Side-chain changes in an antibody Fv modelled against a DUF4286 family protein

The target was a DUF4286 family protein from an unclassified member of the Flavobacteriales, and the sequence used may represent a single domain.

Target sequence: MIIYNVTVTLNENIHSRWVEWIRHEHIPEVLSTRLFKKAVLSRIISDKELTYAIAYYAENSSKLESYKKNYSNQLRQKSFEKFGDSALSFRTELEFIDEFVI

Starting heavy and light variable domains: VH: QVQLQQSAAELARPGASVKMSCKASGYTNNKYNMHWVKQRPGQGLEWIGYIHLSFGATEYNQNFKDKTTLTADKSSSTAYMQLNSLTSEDSAVYYCARDDDKTDLAYWGQGTLVTVSA VL: DIVLTQSPASLAVSLGQRATISCRASESVDSDFESYLNWFQQTPGQPPKLLIYGASKLASGVPARFSGSGSGTDFSLNIHPMEEDDTAMYFCQQDYDFPFTFGGGTKLEIK

Structure prediction before any mutation:
Amino acid sequence: MIIYNVTVTLNENIHSRWVEWIRHEHIPEVLSTRLFKKAVLSRIISDKELTYAIAYYAENSSKLESYKKNYSNQLRQKSFEKFGDSALSFRTELEFIDEFVI
Amino acid sequence: QVQLQQSAAELARPGASVKMSCKASGYTNNKYNMHWVKQRPGQGLEWIGYIHLSFGATEYNQNFKDKTTLTADKSSSTAYMQLNSLTSEDSAVYYCARDDDKTDLAYWGQGTLVTVSA
Amino acid sequence: DIVLTQSPASLAVSLGQRATISCRASESVDSDFESYLNWFQQTPGQPPKLLIYGASKLASGVPARFSGSGSGTDFSLNIHPMEEDDTAMYFCQQDYDFPFTFGGGTKLEIK
């Protein structure tokens, strides 16, 4: 399993619009590709910046590569058209190793 | 209720092309994948690929990549499959199948019969 | 490609008895959390119908006499009690990895 993590730093003036959009439009649209099992939205606790992390869980590398090849550019363009440089993102790919629960 | 209506049976000559359709009815935001599946008479099922109705993005089984072209018209909620350079091996029933929130091949069309004869 | 091997190819079962169909995958179809193995029924002249998804989860509107089990590479479909309407072809299918693949099918009949 691969975690495709998207970190987004926001300007304050678009914060509420971005959170509404990410929760109700963007994440559902990414999940509609059926290339990710789930998404986890988290906010970084910080006084200095307004930053969110979205962890998308792909079952295998083939599904993540399909997403990057076929969807990622279109979705990035849609985000840029709405928010421009007010929402800056970067991406990391993590191999899922294990989950520990009590 | 999701319903998938496929186009009528096709009779074609070797070397020709055919294009079939699959129209979804009901409530749709076009944010789903439409899959295509081949079944030759008395034989099993082969997954051809899919197209996302909203994005137009495709994924193909490598065995069908040069045989098939998947397209979609999201304004009419219709997916299309074109078969090229027909041979007798292409004589089959072709199904469309749609995902839901739980699985990939949840709803099926009635199938389109393609018959290739000299 | 993940090859799915079904057994038996044909099965005859008396009314009211148990029918069991096996599906073996050439490699695991599990993630760390779920199995990506589904079961379909096909009666002559009809499209396939989803019975079981996620190895063991019953699809909407499917009778409880159908059940699925297994994990990793070994899966089973059970029908108990066997009824006349259950005469059909049965296919396993994996949606773990591309390309998606189907088993060769099992013909189930009343004995």

The site spanned helices, strands and loops. The heavy chain faced a helical patch around target Glu29, Tyr71 and Leu75, along with the loop residue Arg34. The light chain faced target Leu35, the strand residue Lys37 and the stretch from Glu59 to Lys63. Residues are numbered sequentially along each chain, not by an antibody convention.

All structures and shifts in binding were computed from modelled interfaces, and none was measured. Each round altered the incumbent, the best design up to that point, and was judged against it.

1. Light Tyr36Phe removed the hydroxyl from a CDR-L1 ring that packed against target Glu59 and hydrogen-bonded to it. Predicted binding was stronger, and the variant became the incumbent. The phenylalanine kept the packing and light Tyr96 joined it against Glu59, although light Ser31 lost its hydrogen bond there. The hydroxyl appeared dispensable, but the contacts did not clearly explain why removing it helped.

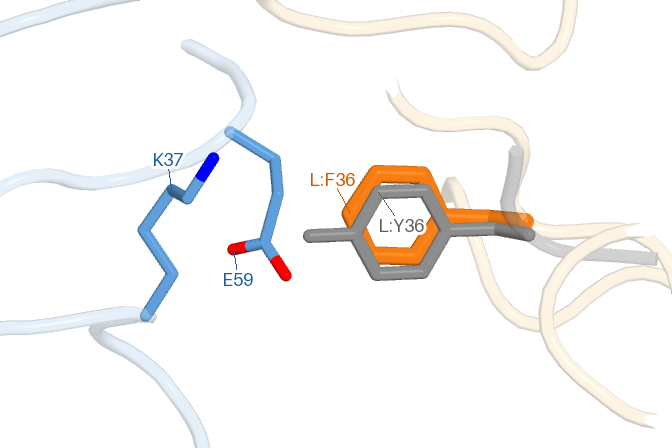
Light Tyr36Phe beside target Lys37 and Glu59, with the old side chain gray, the new one orange and target residues blue. Dashes in these pictures mark polar contacts in a single prediction; the text counts only contacts that most of the models share.

2. Heavy Phe55Tyr/Asp100Ser altered a CDR-H2 ring lying against target Glu29, Tyr71 and Leu75, and a CDR-H3 residue whose backbone hydrogen-bonded to target Arg34. The pair was predicted to be harmful and was dropped. The tyrosine hydrogen-bonded to target Glu29 and Lys78 and added packing on Gln74, while the serine only grazed Arg34 and light Asp32 left target Phe96. The new bonds evidently brought no net gain, though neither change could be blamed alone.

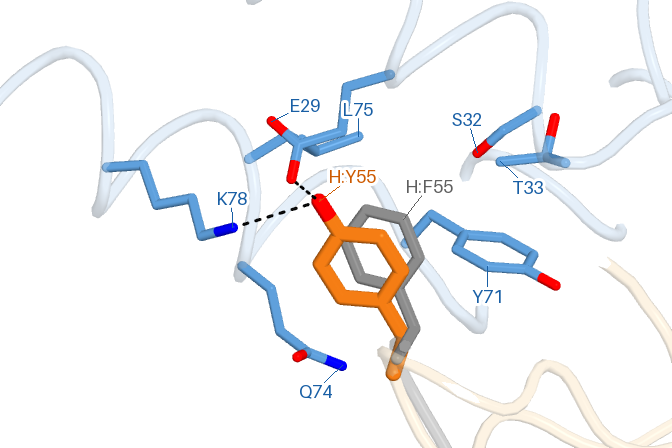
Heavy Phe55Tyr among target Glu29, Tyr71, Gln74, Leu75 and Lys78.

3. Heavy Phe55Glu put a carboxylate in place of the same ring, between target Glu29, Tyr71 and Leu75. Predicted binding was much weaker, and the incumbent stood. The model could not place the variant with confidence. An acid would probably be repelled by Glu29 and poorly solvated against the tyrosine and leucine.

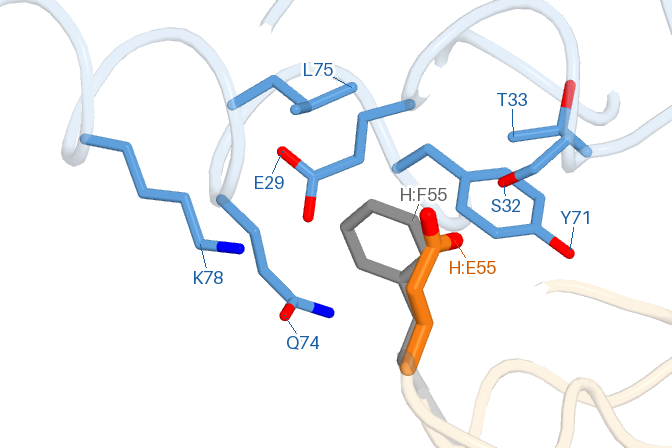
Heavy Phe55Glu laid onto the earlier design's pose, near target Glu29, Tyr71 and Leu75.

4. Heavy Asp104Arg reversed the charge of the CDR-H3 residue that formed a salt bridge with target Arg34. The reversal was predicted to be very harmful and was discarded. No reliable pose emerged, plausibly because an attractive pair had become an arginine facing an arginine.

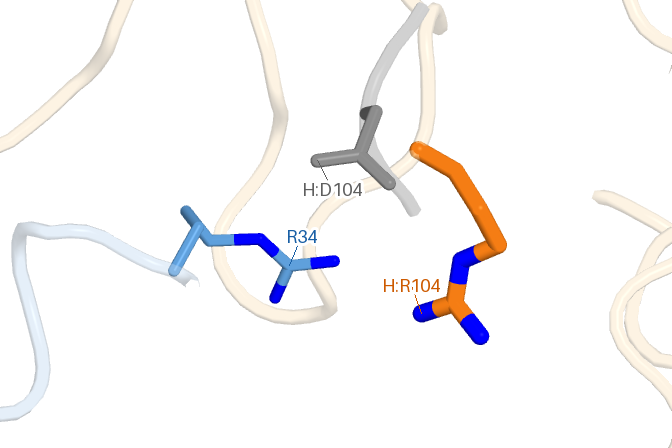
Heavy Asp104Arg laid onto the earlier design's pose, beside target Arg34.

5. Light Tyr96Lys replaced a CDR-L3 ring that rested on target Glu59, at a position whose backbone hydrogen-bonded to target Asn60 and Lys63. The incumbent was retained, since predicted binding was weaker. The lysine preserved these contacts but made no salt bridge with Glu59, and light Ser31 stopped packing there. A flexible cation may have supported the loop less well than a ring, particularly near Lys63.

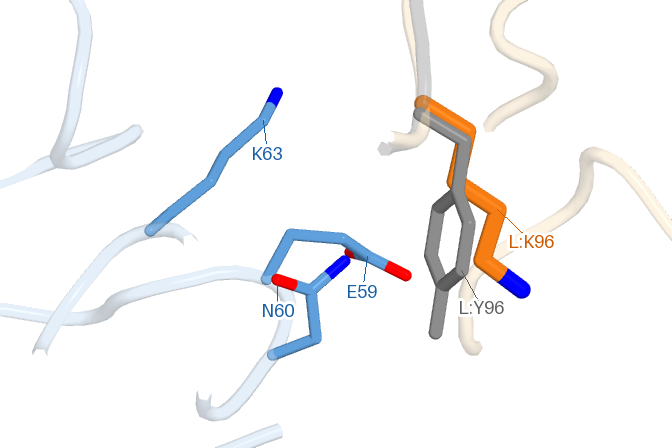
Light Tyr96Lys with target Glu59, Asn60 and Lys63.

6. Heavy Ala57Thr enlarged a small CDR-H2 side chain tucked against target Asn70 and Tyr71. This was predicted to be harmful and was not kept. The threonine held the packing and hydrogen-bonded to Tyr71, yet target Arg34 lost both its salt bridge with heavy Asp104 and its hydrogen bond to the backbone of heavy Asp101. The branched side chain may have nudged the heavy chain out of position, trading distant contacts for a local one.

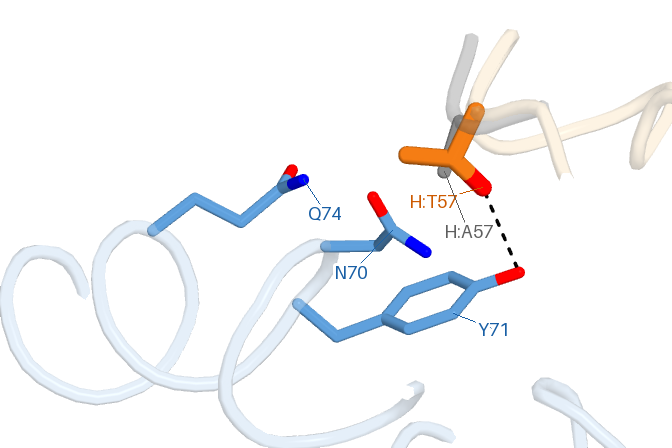
Heavy Ala57Thr against target Asn70, Tyr71 and Gln74.

7. Heavy Lys102Gly was combined with light Tyr96Phe. The lysine had only brushed target Arg34, whereas the tyrosine packed on target Glu59 and bonded through its backbone to Asn60 and Lys63. Predicted binding was essentially unchanged, so neither change was adopted. The glycine stayed marginal and the phenylalanine reproduced the tyrosine's contacts, suggesting that the hydroxyl contributed little.

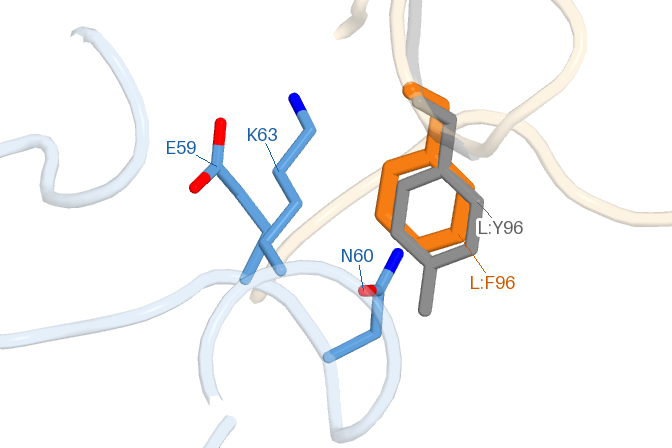
Light Tyr96Phe with target Glu59, Asn60 and Lys63.

8. Heavy Asn30Asp introduced a charge at a CDR-H1 position that made no persistent contact with the target. It was predicted to be harmless but no improvement, and the incumbent remained. The aspartate also stayed clear of the target. Neighboring heavy Lys31 gained a salt bridge with target Glu29 while light Asp32 lost its packing on target Phe96, shifts that may have offset each other.

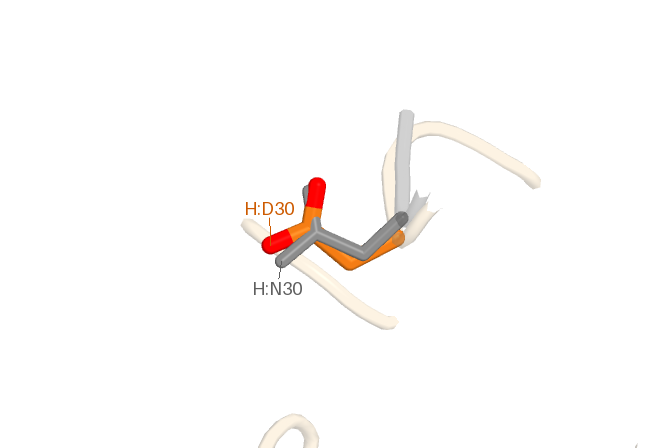
Heavy Asn30Asp, with no target residue near enough to be drawn.

9. Light Phe98Thr shortened a CDR-L3 side chain that lay against target Leu35 and Lys63. Predicted binding became far weaker, and the change was rejected. The complex no longer had a dependable pose. Threonine was probably too small and polar to cover the leucine as the ring had.

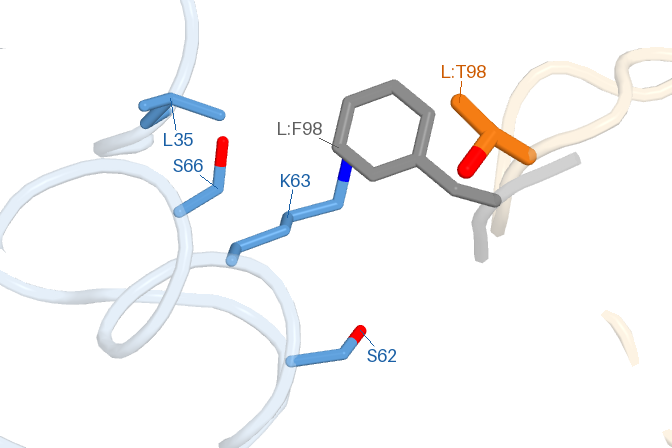
Light Phe98Thr near target Leu35, Ser62, Lys63 and Ser66.

10. Heavy Phe55Asp substituted a short acid for the ring that contacted target Glu29, Tyr71 and Leu75. The model predicted much weaker binding, leaving the incumbent in place. As with glutamate, the binding geometry was uncertain. The similar results for both acids pointed to negative charge and lost nonpolar surface as the likely causes.

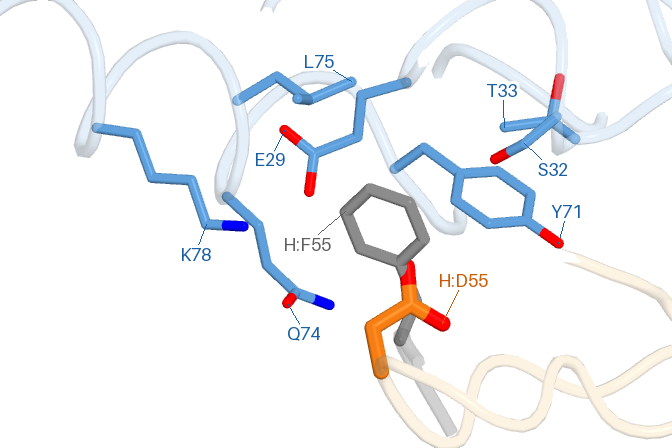
Heavy Phe55Asp laid onto the earlier design's pose, near target Glu29, Tyr71 and Leu75.

11. Heavy Asp100Tyr placed a ring at the CDR-H3 position whose backbone hydrogen-bonded to target Arg34. Predicted binding stayed about level, and the change was not carried forward. The tyrosine made no lasting target contact, so even the backbone bond seemed expendable. This tolerance cast some suspicion on heavy Phe55Tyr in round 2, although serine at heavy position 100 was not tested alone.

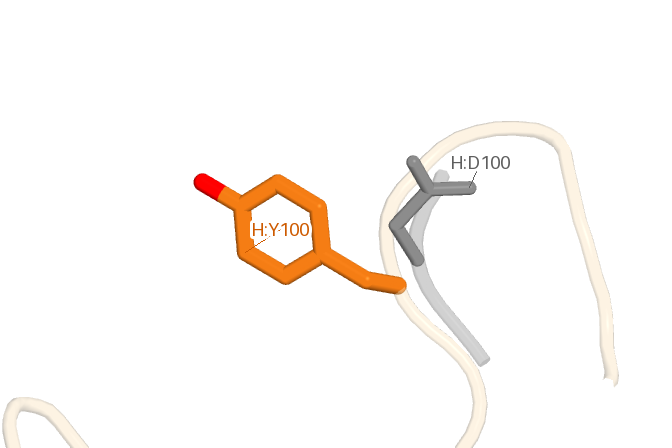
Heavy Asp100Tyr, with no target residue within drawing range.

12. Heavy Ala57Gly/Lys102Glu removed the methyl group that met target Asn70 and Tyr71 and reversed a charge at the fringe of target Arg34. Together they were predicted to be helpful, giving a new incumbent. Both new residues made only glancing contact. However, the heavy Phe55 backbone now hydrogen-bonded to target Gln74, and heavy Glu59 formed a salt bridge with target Lys69. Heavy Asn33 switched its hydrogen bond from the backbone of target Thr33 to that of Ser32, and heavy Asp101 lost its bond to Arg34. Glycine may have let CDR-H2 settle differently, and glutamate may have suited the nearby arginine, but their contributions could not be separated.

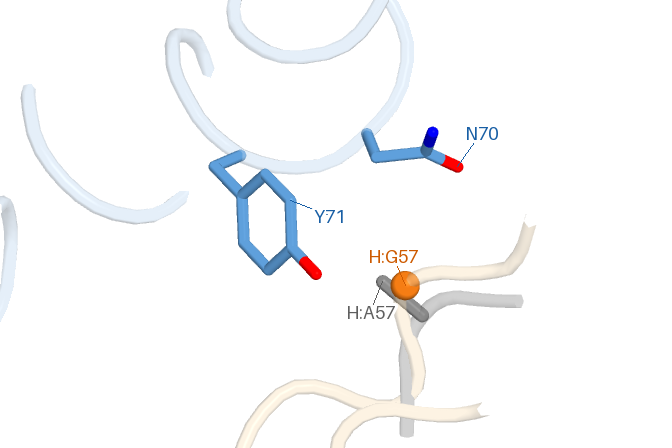
Heavy Ala57Gly beside target Asn70 and Tyr71.

13. Light Phe36Asp exchanged the ring packed on target Glu59 for a small acid. Predicted binding grew stronger, and this design took over as incumbent. The aspartate formed a salt bridge with target Lys37, which apparently outweighed its closeness to the like-charged Glu59. The heavy chain adjusted too: Lys31 packed and paired with target Glu29, and Asn33 returned to the target Thr33 backbone. Heavy Tyr32 lost its packing on target Ser32, and heavy Tyr50 its hydrogen bond to target Tyr71.

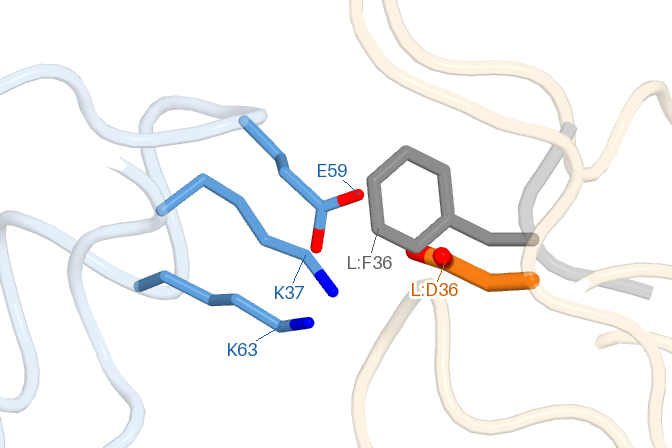
Light Phe36Asp with target Lys37, Glu59 and Lys63.

14. Light Phe98Glu placed a charge where the ring covered target Leu35. It was predicted to be severely harmful and was set aside. The glutamate found no stable partner, the light Tyr96 backbone lost its bond to target Lys63, and heavy Lys31 lost its salt bridge with target Glu29. Taken with the threonine result, this implied a need for a large nonpolar side chain here.

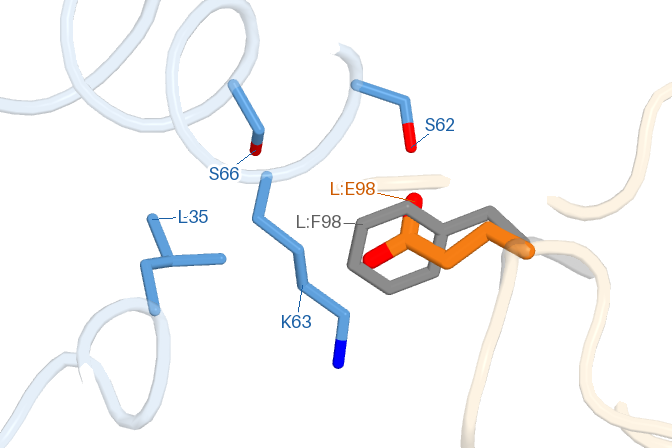
Light Phe98Glu near target Leu35, Ser62, Lys63 and Ser66.

15. Light Asp36Tyr restored the starting residue in place of the acid that paired with target Lys37 and lay close to Glu59. Weaker binding was predicted, so the aspartate stayed. The tyrosine again packed on and hydrogen-bonded to Glu59, and most of the heavy-chain adjustments of round 13 were undone. Pairing with Lys37 thus seemed more valuable at this position than either contact with Glu59.

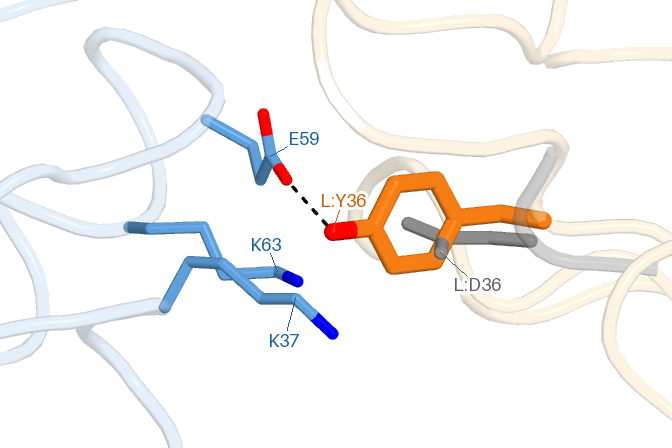
Light Asp36Tyr with target Lys37, Glu59 and Lys63.

16. Heavy Phe55Leu substituted a smaller hydrocarbon for the ring, which by then packed on target Glu29, Tyr71, Gln74 and Leu75, with a backbone hydrogen bond to Gln74. The change was predicted to be helpful and entered the incumbent. Leucine kept those contacts except the one with Leu75, while heavy Lys31 lost its salt bridge with Glu29. The contacts alone did not account for the gain, though a compact nonpolar side chain may have fitted more comfortably.

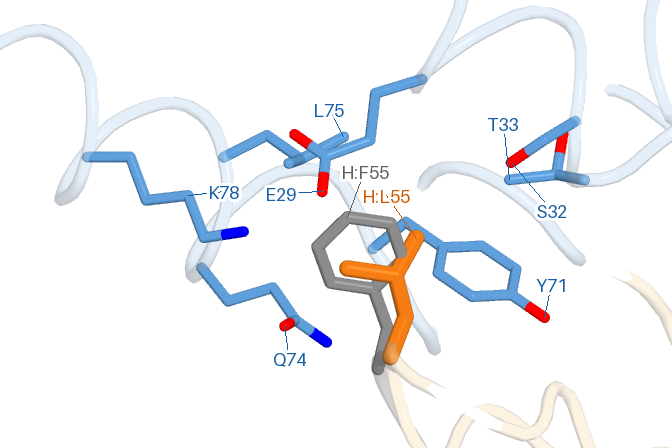
Heavy Phe55Leu among target Glu29, Tyr71, Gln74 and Leu75.

The best design was that of round 16, which differed from the start by heavy Phe55Leu/Ala57Gly/Lys102Glu and light Tyr36Asp. Its predicted binding was far stronger than that of the starting Fv, and its interface was modelled with confidence.

Final sequences: VH: QVQLQQSAAELARPGASVKMSCKASGYTNNKYNMHWVKQRPGQGLEWIGYIHLSLGGTEYNQNFKDKTTLTADKSSSTAYMQLNSLTSEDSAVYYCARDDDETDLAYWGQGTLVTVSA VL: DIVLTQSPASLAVSLGQRATISCRASESVDSDFESDLNWFQQTPGQPPKLLIYGASKLASGVPARFSGSGSGTDFSLNIHPMEEDDTAMYFCQQDYDFPFTFGGGTKLEIK

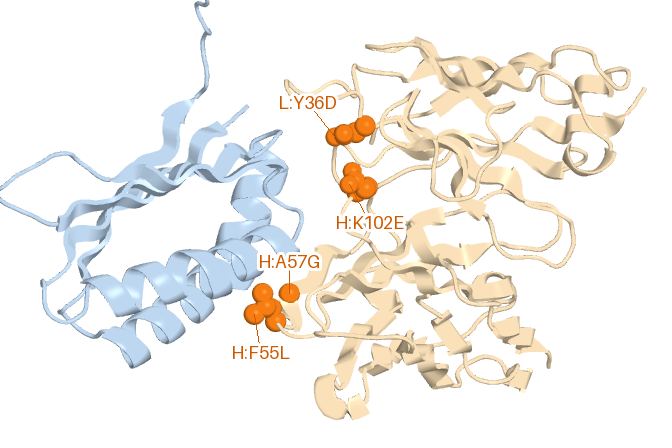
The final complex, with the target pale blue, the binder pale orange and the side chains that differ from the start as orange spheres.

Overall, the predictions favored nonpolar packing at two patches and acids facing the target's basic residues. Heavy position 55, against target Glu29 and Tyr71, needed a hydrophobic side chain, with leucine preferred to phenylalanine. Light position 98 did best with phenylalanine over target Leu35. Heavy Asp104 paired with target Arg34, light Glu34 and Asp36 with target Lys37, and heavy Glu59 with target Lys69, although among these only heavy 104 and light 36 were varied. Heavy position 57 appeared to need a very small residue, with the caveat that glycine was tested only alongside heavy Lys102Glu. Light position 96 appeared to suit an aromatic ring, while heavy positions 30 and 100 tolerated change.

The predictions disfavored acids at heavy 55, polar or acidic replacements at light 98, arginine at heavy 104, lysine at light 96 and added bulk at heavy 57. They also gave no reason to pursue hydroxyl hydrogen bonds for their own sake: those made from heavy 55, heavy 57 and light 36 each came with weaker predicted binding.